Mutations in a minibinder against a bacterial PepSY domain-containing protein

The target is a bacterial PepSY domain-containing protein, or possibly one domain of it, with the sequence: MPLRPALLATLLAIAVNGALADSALAISKEDALGIALENARVPRADARNIRIQANEEGGEPVWSVEFDTHYGDYDFSVSRGNGRILDADYEVDDEWVQRKPSRLVTSSTVREIVQGRVPGARASDIRVVREDERYEGHLFHHDIKYEFEVDARTGIITDWNADLRR

The starting minibinder has the sequence: MSERILDSLIEALEALDEAFPDVSEERRKELAAYVLAARQNGLEVELDGDSLEVRAPDGKWYEIANADGDDDSALPEVLRLELRRR

Modelled complex:
């Protein structure tokens, strides 16, 4: 009985494999940073003052990923279980979009830019309104509300907000 | 004329400072904003002499800005082509 040698060895192997499998499914801090950078289209070389901390969004464990660049500030909450971005807030400083325009991007182009940041979103679900030299809008995709501002002259996303709505 | 691929805004600022020391700081930021706009949308950007260029999906390079300041930029057109390709 303390011997259950075949059963014990089998159970230990399963338990060890299960623990390793759970660990292999967890999103690391480095994974979370990569997910945030890719979503924001920020090259790793531009990111400064990176801070990644454990946190929680809607009861779900996340990595809170914060960094800045010469042109903006970025804040993400990335699910530690599956890498979903459950919360995001970033902006690009106005001084980087203050230039003389020659032509403006269309609202169709803006929808496509935003669609590229929300995997699986349909362009038809993206609401866009132009206000002066800026587009503003939002979409709901799954359980997340996204809100955005896009500079009409360059197509730069100047403000991005993602908020889990459970 | 040297050609320089710009992979980040930091590289762009350095290259613009080196290439255009007589251009105003404001104009250099405007040129860097073109780099930011292009890179956010996955476009390859190159500084070729006094011209910022991007590669369109047709394989050709298009000038999106020039140090001299007359910005009839092709960027909106190239963005339309790139995003439609996807």
């Amino acid at each position: 009985m303390p011997l259950r040698p075949a059963l014990l060895a089998t159970l230990l192997a399963i338990a060890v494999n299960g623990a390793l499998a759970d660990s292999a499914l967890a999103i690391s801090k480095e994974d979370a940073l990569g997910i945030a950078l890719e979503n924001a289209r920020v090259p790793r070389a531009d990111a400064r003052n990176i801070r990644i901390q454990a946190n929680e969004e809607g009861g779900e464990p996340v990595w809170s990923v914060e960094f800045d660049t010469h042109y903006g500030d970025y804040d993400f909450s990335v699910s530690r279980g599956n890498g979903r971005i459950l919360d995001a807030d970033y902006e690009v400083d106005d001084e980087w979009v203050q230039r003389k325009p020659s032509r403006l991007v269309t609202s169709s182009t803006v929808r496509e830019i935003v669609q590229g940041r929300v995997p699986g979103a349909r362009a038809s679900d993206i609401r866009v309104v132009r206000e002066d030299e800026r587009y503003e809008g939002h979409l709901f995709h799954h359980d997340i509300k996204y809100e955005f501002e896009v500079d009409a002259r360059t197509g730069i996303i100047t403000d991005w907000n993602a908020d889990l709505r459970r | 004329m040297s050609e320089r691929i710009l992979d980040s805004l930091i590289e762009a600022l350095e290259a613009l400072d080196e290439a255009f020391p007589d251009v105003s700081e404001e104009r250099r930021k405007e040129l860097a904003a073109y780099v930011l706009a292009a890179r956010q949308n996955g476009l390859e950007v190159e500084l070729d002499g006094d011209s910022l260029e991007v590669r369109a999906p047709d394989g050709k390079w298009y000038e999106i800005a020039n140090a001299d300041g007359d910005d009839d930029s092709a960027l909106p057109e190239v963005l339309r082509l790139e995003l439609r390709r996807r």

All structures and binding effects described here are computed predictions, and none has been measured.

Variant 1. The starting design is the first incumbent, meaning the best design so far. Its Q40, in the third helix, rests against target R41 and makes a backbone hydrogen bond with target R117, while its E77, in the fourth helix, grazes target R103. Do Q40→R and E77→R weaken the interaction? Prediction: Yes, severely, and both are discarded. The binder no longer has a reliable placement on the target. Each mutation puts positive charge near a target arginine, so repulsion is plausible, though their effects cannot be separated.

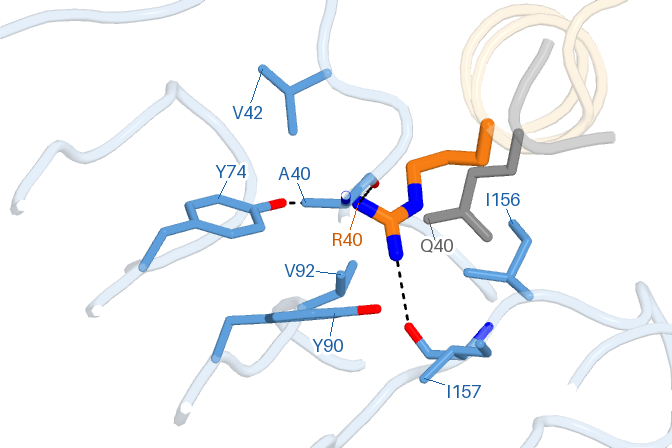
Q40→R near target Y74, Y90 and I156, with the old side chain gray, the new one orange and target residues blue. Only one of the repeated predictions is pictured each time, with dashes for its possible hydrogen bonds; only those that persist from model to model count as bonds in the text.

Variant 2. Binder Y34, in the third helix, lies against target R99, and binder loop residue D72 forms a salt bridge with target R103. Would Y34→A and D72→P disrupt binding? Prediction: Yes, binding is disrupted, and the incumbent stands. No convincing complex emerges. Alanine gives up a broad aromatic surface, while proline removes a charge and constrains the loop; either could be responsible.

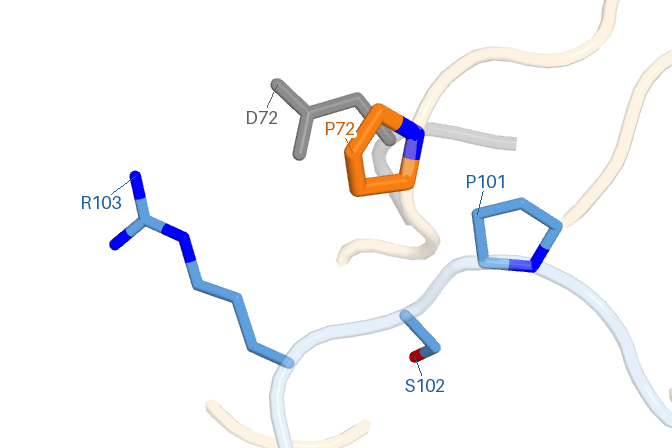
D72→P beside target P101, S102 and R103.

Variant 3. Binder N41, in the third helix, only brushes target I113 and G155. Summarise the binding consequence of N41→H. Prediction: Enhanced binding, so H41 is carried into a new incumbent. The histidine settles against both residues and hydrogen-bonds to the backbone of target T154 and G155. Its ring probably helps by offering a packing surface and polar nitrogens together. Elsewhere, binder E30 gains a salt bridge with target K100, binder R27 approaches that same lysine, and binder Y34 meets target Q98. Binder Q40 loses its bond to target R117.

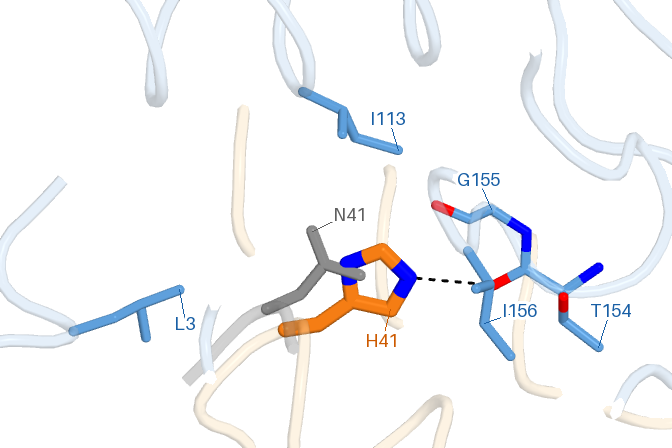
N41→H among target I113, T154, G155 and I156.

Variant 4. Binder E77 makes only glancing contact with target R103. Does E77→D weaken the interaction? Prediction: Yes, it does, and E77 is retained. The shorter aspartate actually forms a salt bridge with target R103, so the contacts do not explain the decline. In general, an exposed ion pair can earn little, because water already solvates both charges well.

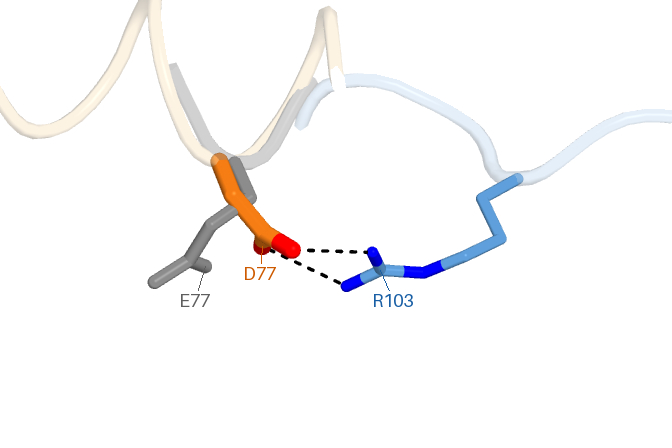
E77→D next to target R103.

Variant 5. Binder E77 again sits at the fringe of target R103, and R86, the binder's last residue, has no lasting target contact. Would E77→Y and R86→M disrupt binding? Prediction: Yes, binding suffers, and neither mutation is kept. Neither new side chain engages the target consistently. Trading charged residues for more hydrophobic ones may be unhelpful where nothing buries them, but the contacts show no clear cause.

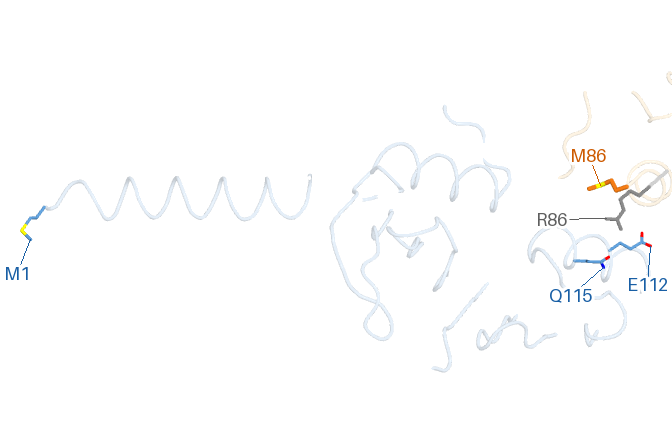
R86→M near target M1, E112 and Q115.

Variant 6. Binder L83, in the fourth helix, leans on target E112. Summarise the binding consequence of L83→V. Prediction: Reduced binding, so L83 stays. Valine still touches target E112, but binder Y34 leaves target Q98 and binder H41 loses its hydrogen bond to target T154. Binder Q40 picks up contacts with target R117 and I157. Valine is shorter than leucine and less suited to a helix, which may shift how the binder sits.

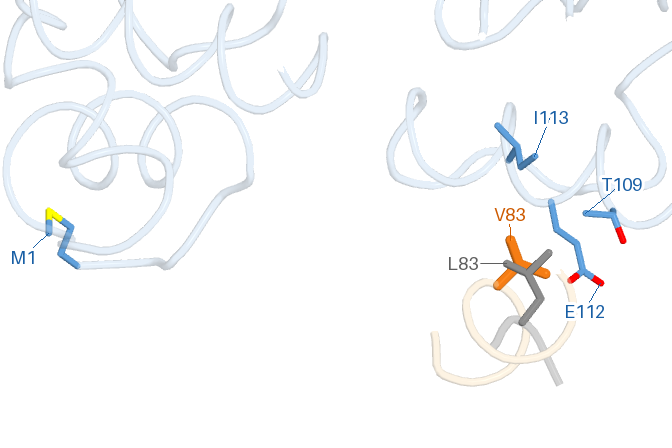
L83→V beside target T109, E112 and I113.

Variant 7. Binder R27, in the third helix, lies close to target K100, another positive residue. Does R27→E weaken the interaction? Prediction: Yes, drastically, and the mutation is dropped. Swapping like charges for opposite ones looks attractive, yet the binder's position on the target becomes uncertain. The contacts offer no explanation. Arginine may support the binder's own fold or its balance of charge.

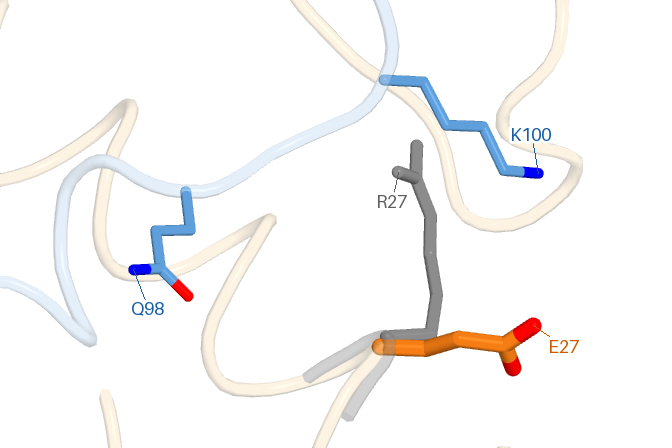
R27→E near target Q98 and K100.

Variant 8. Binder E30, in the third helix, forms a salt bridge with target K100, and binder loop residue D71 has a backbone hydrogen bond with target S102. Would E30→R and D71→P disrupt binding? Prediction: Yes, binding is heavily disrupted, and the incumbent is unchanged. No dependable bound arrangement is found. Arginine could repel the lysine that glutamate attracted, and proline could distort the loop, but the pair cannot be disentangled.

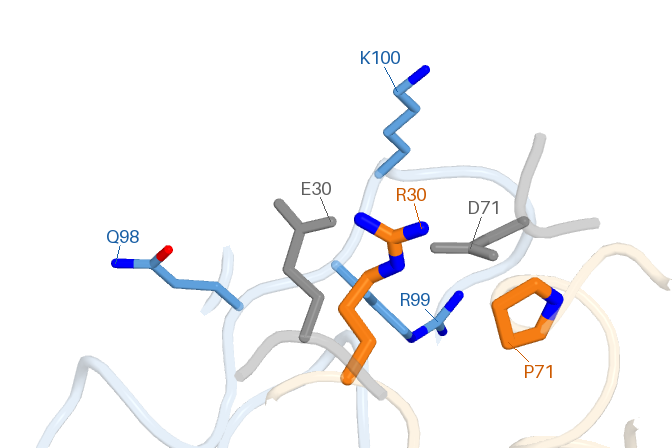
E30→R and D71→P with target Q98, R99 and K100.

Variant 9. Binder G42, in the loop after the third helix, makes no persistent contact with the target. Summarise the binding consequence of G42→S. Prediction: Essentially unaltered binding, and G42 remains. Serine just skims target R41, and binder Q40 recovers its backbone hydrogen bond with target R117. This edge position seems to have room for a small side chain without profiting from it.

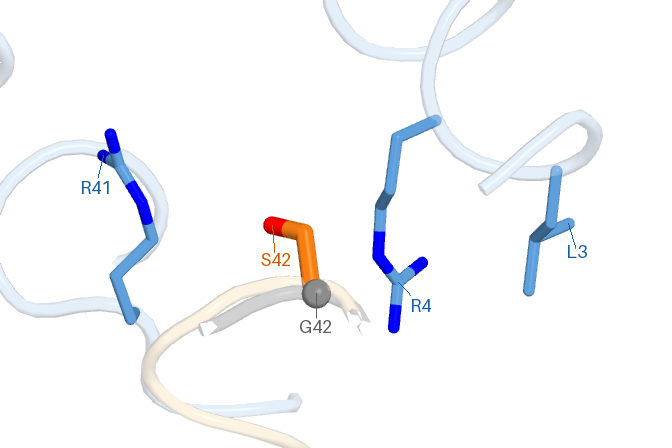
G42→S near target L3, R4 and R41.

Variant 10. Binder R27 neighbours target K100, and binder Y34 rests on target Q98. Do R27→D and Y34→R weaken the interaction? Prediction: Yes, greatly, and both are set aside. The complex cannot be modelled with confidence. The result echoes R27→E, so an acid at binder position 27 may be enough to cause it. Replacing tyrosine with a positive residue near target R99 could also contribute.

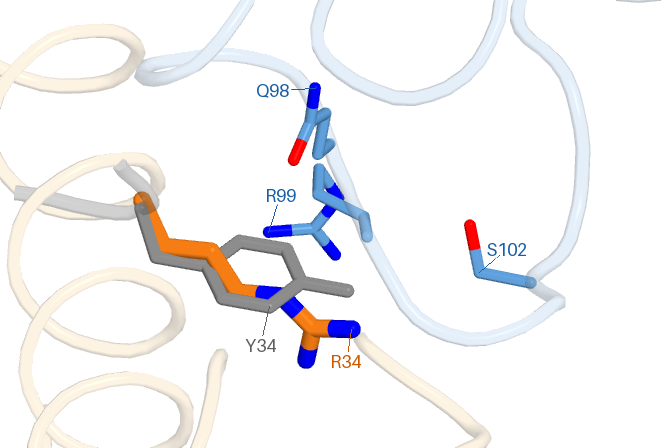
Y34→R beside target Q98, R99 and S102.

Variant 11. Binder D71 is linked to target S102 by a backbone hydrogen bond. Would D71→N disrupt binding? Prediction: Yes, binding is impaired, so D71 is kept. Asparagine holds no stable contact with the target. Because the two side chains are similar in shape, the negative charge probably matters, perhaps by steadying the loop near target K100 and R103.

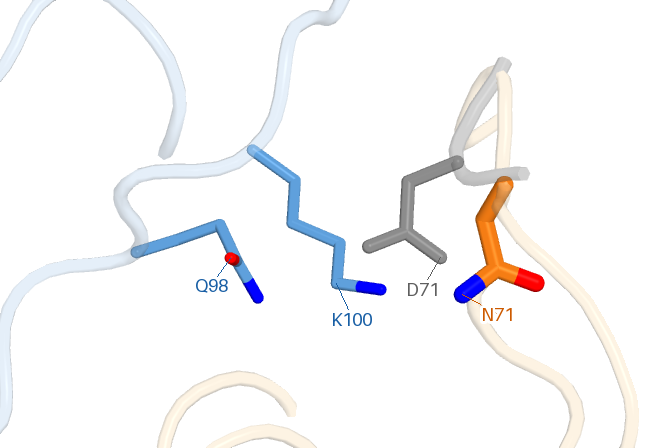
D71→N near target Q98 and K100.

Variant 12. Binder L36, in the third helix, nestles against target Y71 and I156. Summarise the binding consequence of L36→Y. Prediction: Little change in binding, and the incumbent holds. Tyrosine keeps both contacts and also reaches target V92 and W96, while binder Q40 bonds to the backbone of target R41. However, binder L9 loses target D46 and Y71, and binder H41 shifts from target I113 to I156. This hydrophobic patch appears to accept a ring, with gains and losses roughly cancelling.

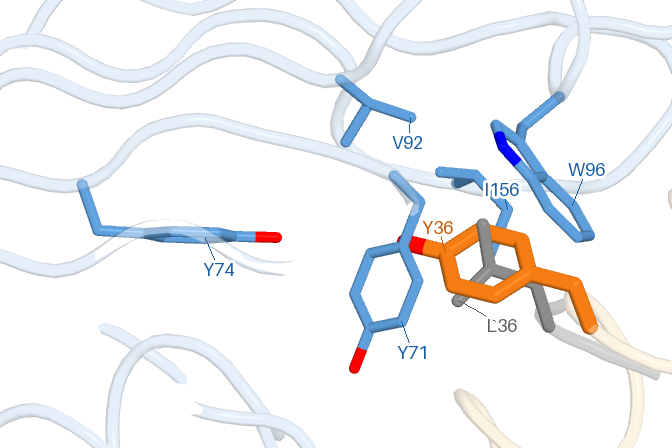
L36→Y among target Y71, V92, W96 and I156.

Variant 13. Binder loop residue S73 makes a backbone hydrogen bond with target R103. Does S73→G weaken the interaction? Prediction: Yes, the interaction loosens, and serine stays. The bond survives, but binder L75 separates from target T154, and binder P76 from target L104 and V105. Glycine's flexibility may leave the start of the fourth helix less well positioned.

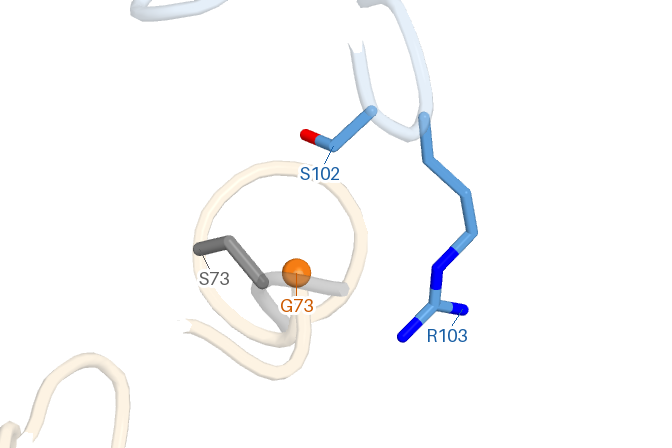
S73→G beside target S102 and R103.

Variant 14. Binder A37, in the third helix, fits against target T154 and I156, and binder D72 forms a salt bridge with target R103. Would A37→G and D72→E disrupt binding? Prediction: Yes, binding declines, and neither is adopted. Glycine scarcely reaches alanine's partners, and glutamate touches target R103 without the salt bridge. Hydrogen bonds from binder H41 to target T154 and from binder S73 to target R103 also disappear. The missing methyl group, the longer acid or both may spoil a close fit.

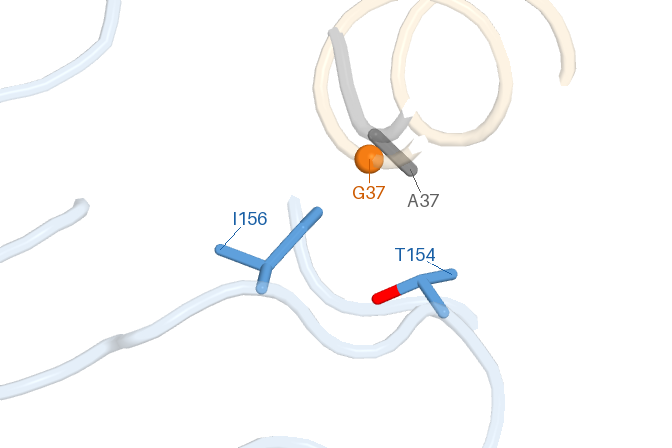
A37→G next to target T154 and I156.

Variant 15. In the binder's third helix, K29 forms a salt bridge with target E95 and lies on target W96, while L36 contacts target Y71 and I156. Summarise the binding consequence of K29→Q with L36→F. Prediction: Greatly enhanced binding, and both join H41 in the new incumbent. Glutamine hydrogen-bonds to the backbone of target E95, and phenylalanine packs against target Y71, V92 and W96. Binder R39 gains a salt bridge with target D46, and binder E30 a backbone hydrogen bond with target Q98. Binder H41 trades target I113 for I156 and loses its bond to target G155. A ring without tyrosine's hydroxyl may suit the hydrophobic patch, but neither mutation is tested alone, so the credit belongs to the pair.

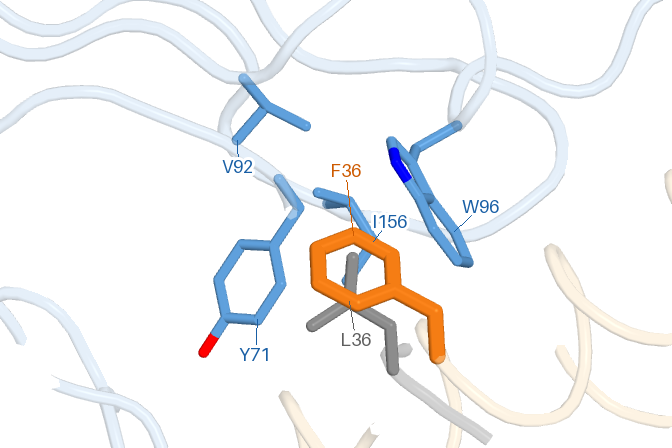
L36→F among target Y71, V92, W96 and I156.

Variant 16. Neither S2, in the binder's first helix, nor binder E77 touches the target consistently in this incumbent. Do S2→T and E77→D weaken the interaction? Prediction: No, it is essentially unaffected, and the incumbent remains. Threonine stays out of contact, and aspartate again forms a salt bridge with target R103. Binder D71 meets target K100, but binder E30 loses its salt bridge there, binder A32 leaves target W96, and binder D72 loses a backbone bond with target R103. Binder R86 also nears the like-charged target R41. As in variant 4, the extra ion pair brings no net predicted gain.

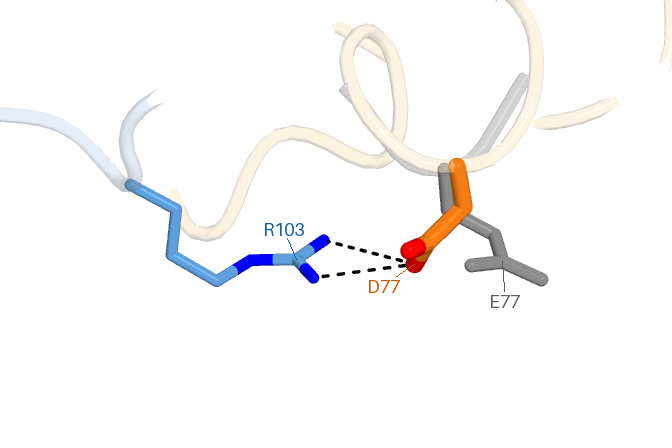
E77→D beside target R103.

Variant 17. Binder Q29 hydrogen-bonds to the backbone of target E95. Would Q29→D disrupt binding? Prediction: Yes, binding weakens, and Q29 is retained. Aspartate makes no lasting target contact, binder A32 comes away from target W96, and binder R86 approaches target R41. Aspartate is shorter, cannot ordinarily donate a side-chain hydrogen bond and may be repelled by target E95, all plausible reasons for the loss.

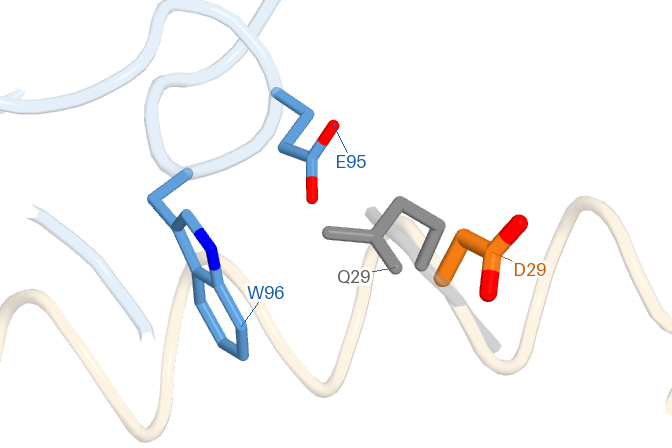
Q29→D near target E95 and W96.

The best design overall is variant 15, carrying N41→H, K29→Q and L36→F. It has a confidently modelled interface and is predicted to bind far better than the starting design. Its sequence is: MSERILDSLIEALEALDEAFPDVSEERRQELAAYVFAARQHGLEVELDGDSLEVRAPDGKWYEIANADGDDDSALPEVLRLELRRR

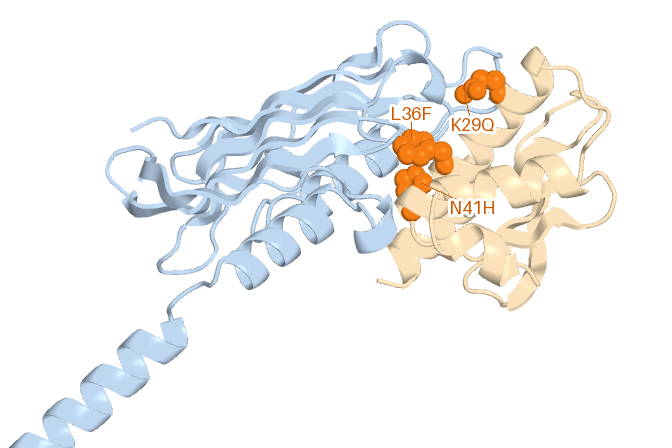
The final complex, with the target pale blue, the binder pale orange and the side chains that differ from the start as orange spheres.

For this target, the predictions favor hydrophobic coverage of target Y71, V92 and W96, centred on binder F36 and supported by binder L9, L13, A32 and A33. Alongside F36 they favor a neutral hydrogen-bond donor, binder Q29, at the backbone of target E95. Target T154 to I156 is well served by the small binder A37 and by binder H41, which combines packing with a hydrogen bond. Binder P76 covers target R103 to V105, and at binder position 83 leucine is preferred to valine.

Around this core, the predictions favor keeping binder E30, D71 and D72 acidic near target K100 and R103, with binder Y34 on target Q98 and binder R39 opposite target D46. They argue against acids at binder positions 27 and 29, and against glycine at 73. Binder variants with arginine at 30, 34, 40 or 77, proline at 71 or 72, or glycine at 37 also fare poorly, although each includes a second mutation. Finally, charge pairing alone is an unreliable guide here: neither adding a salt bridge to target R103 nor reversing the like charge beside target K100 improves predicted binding.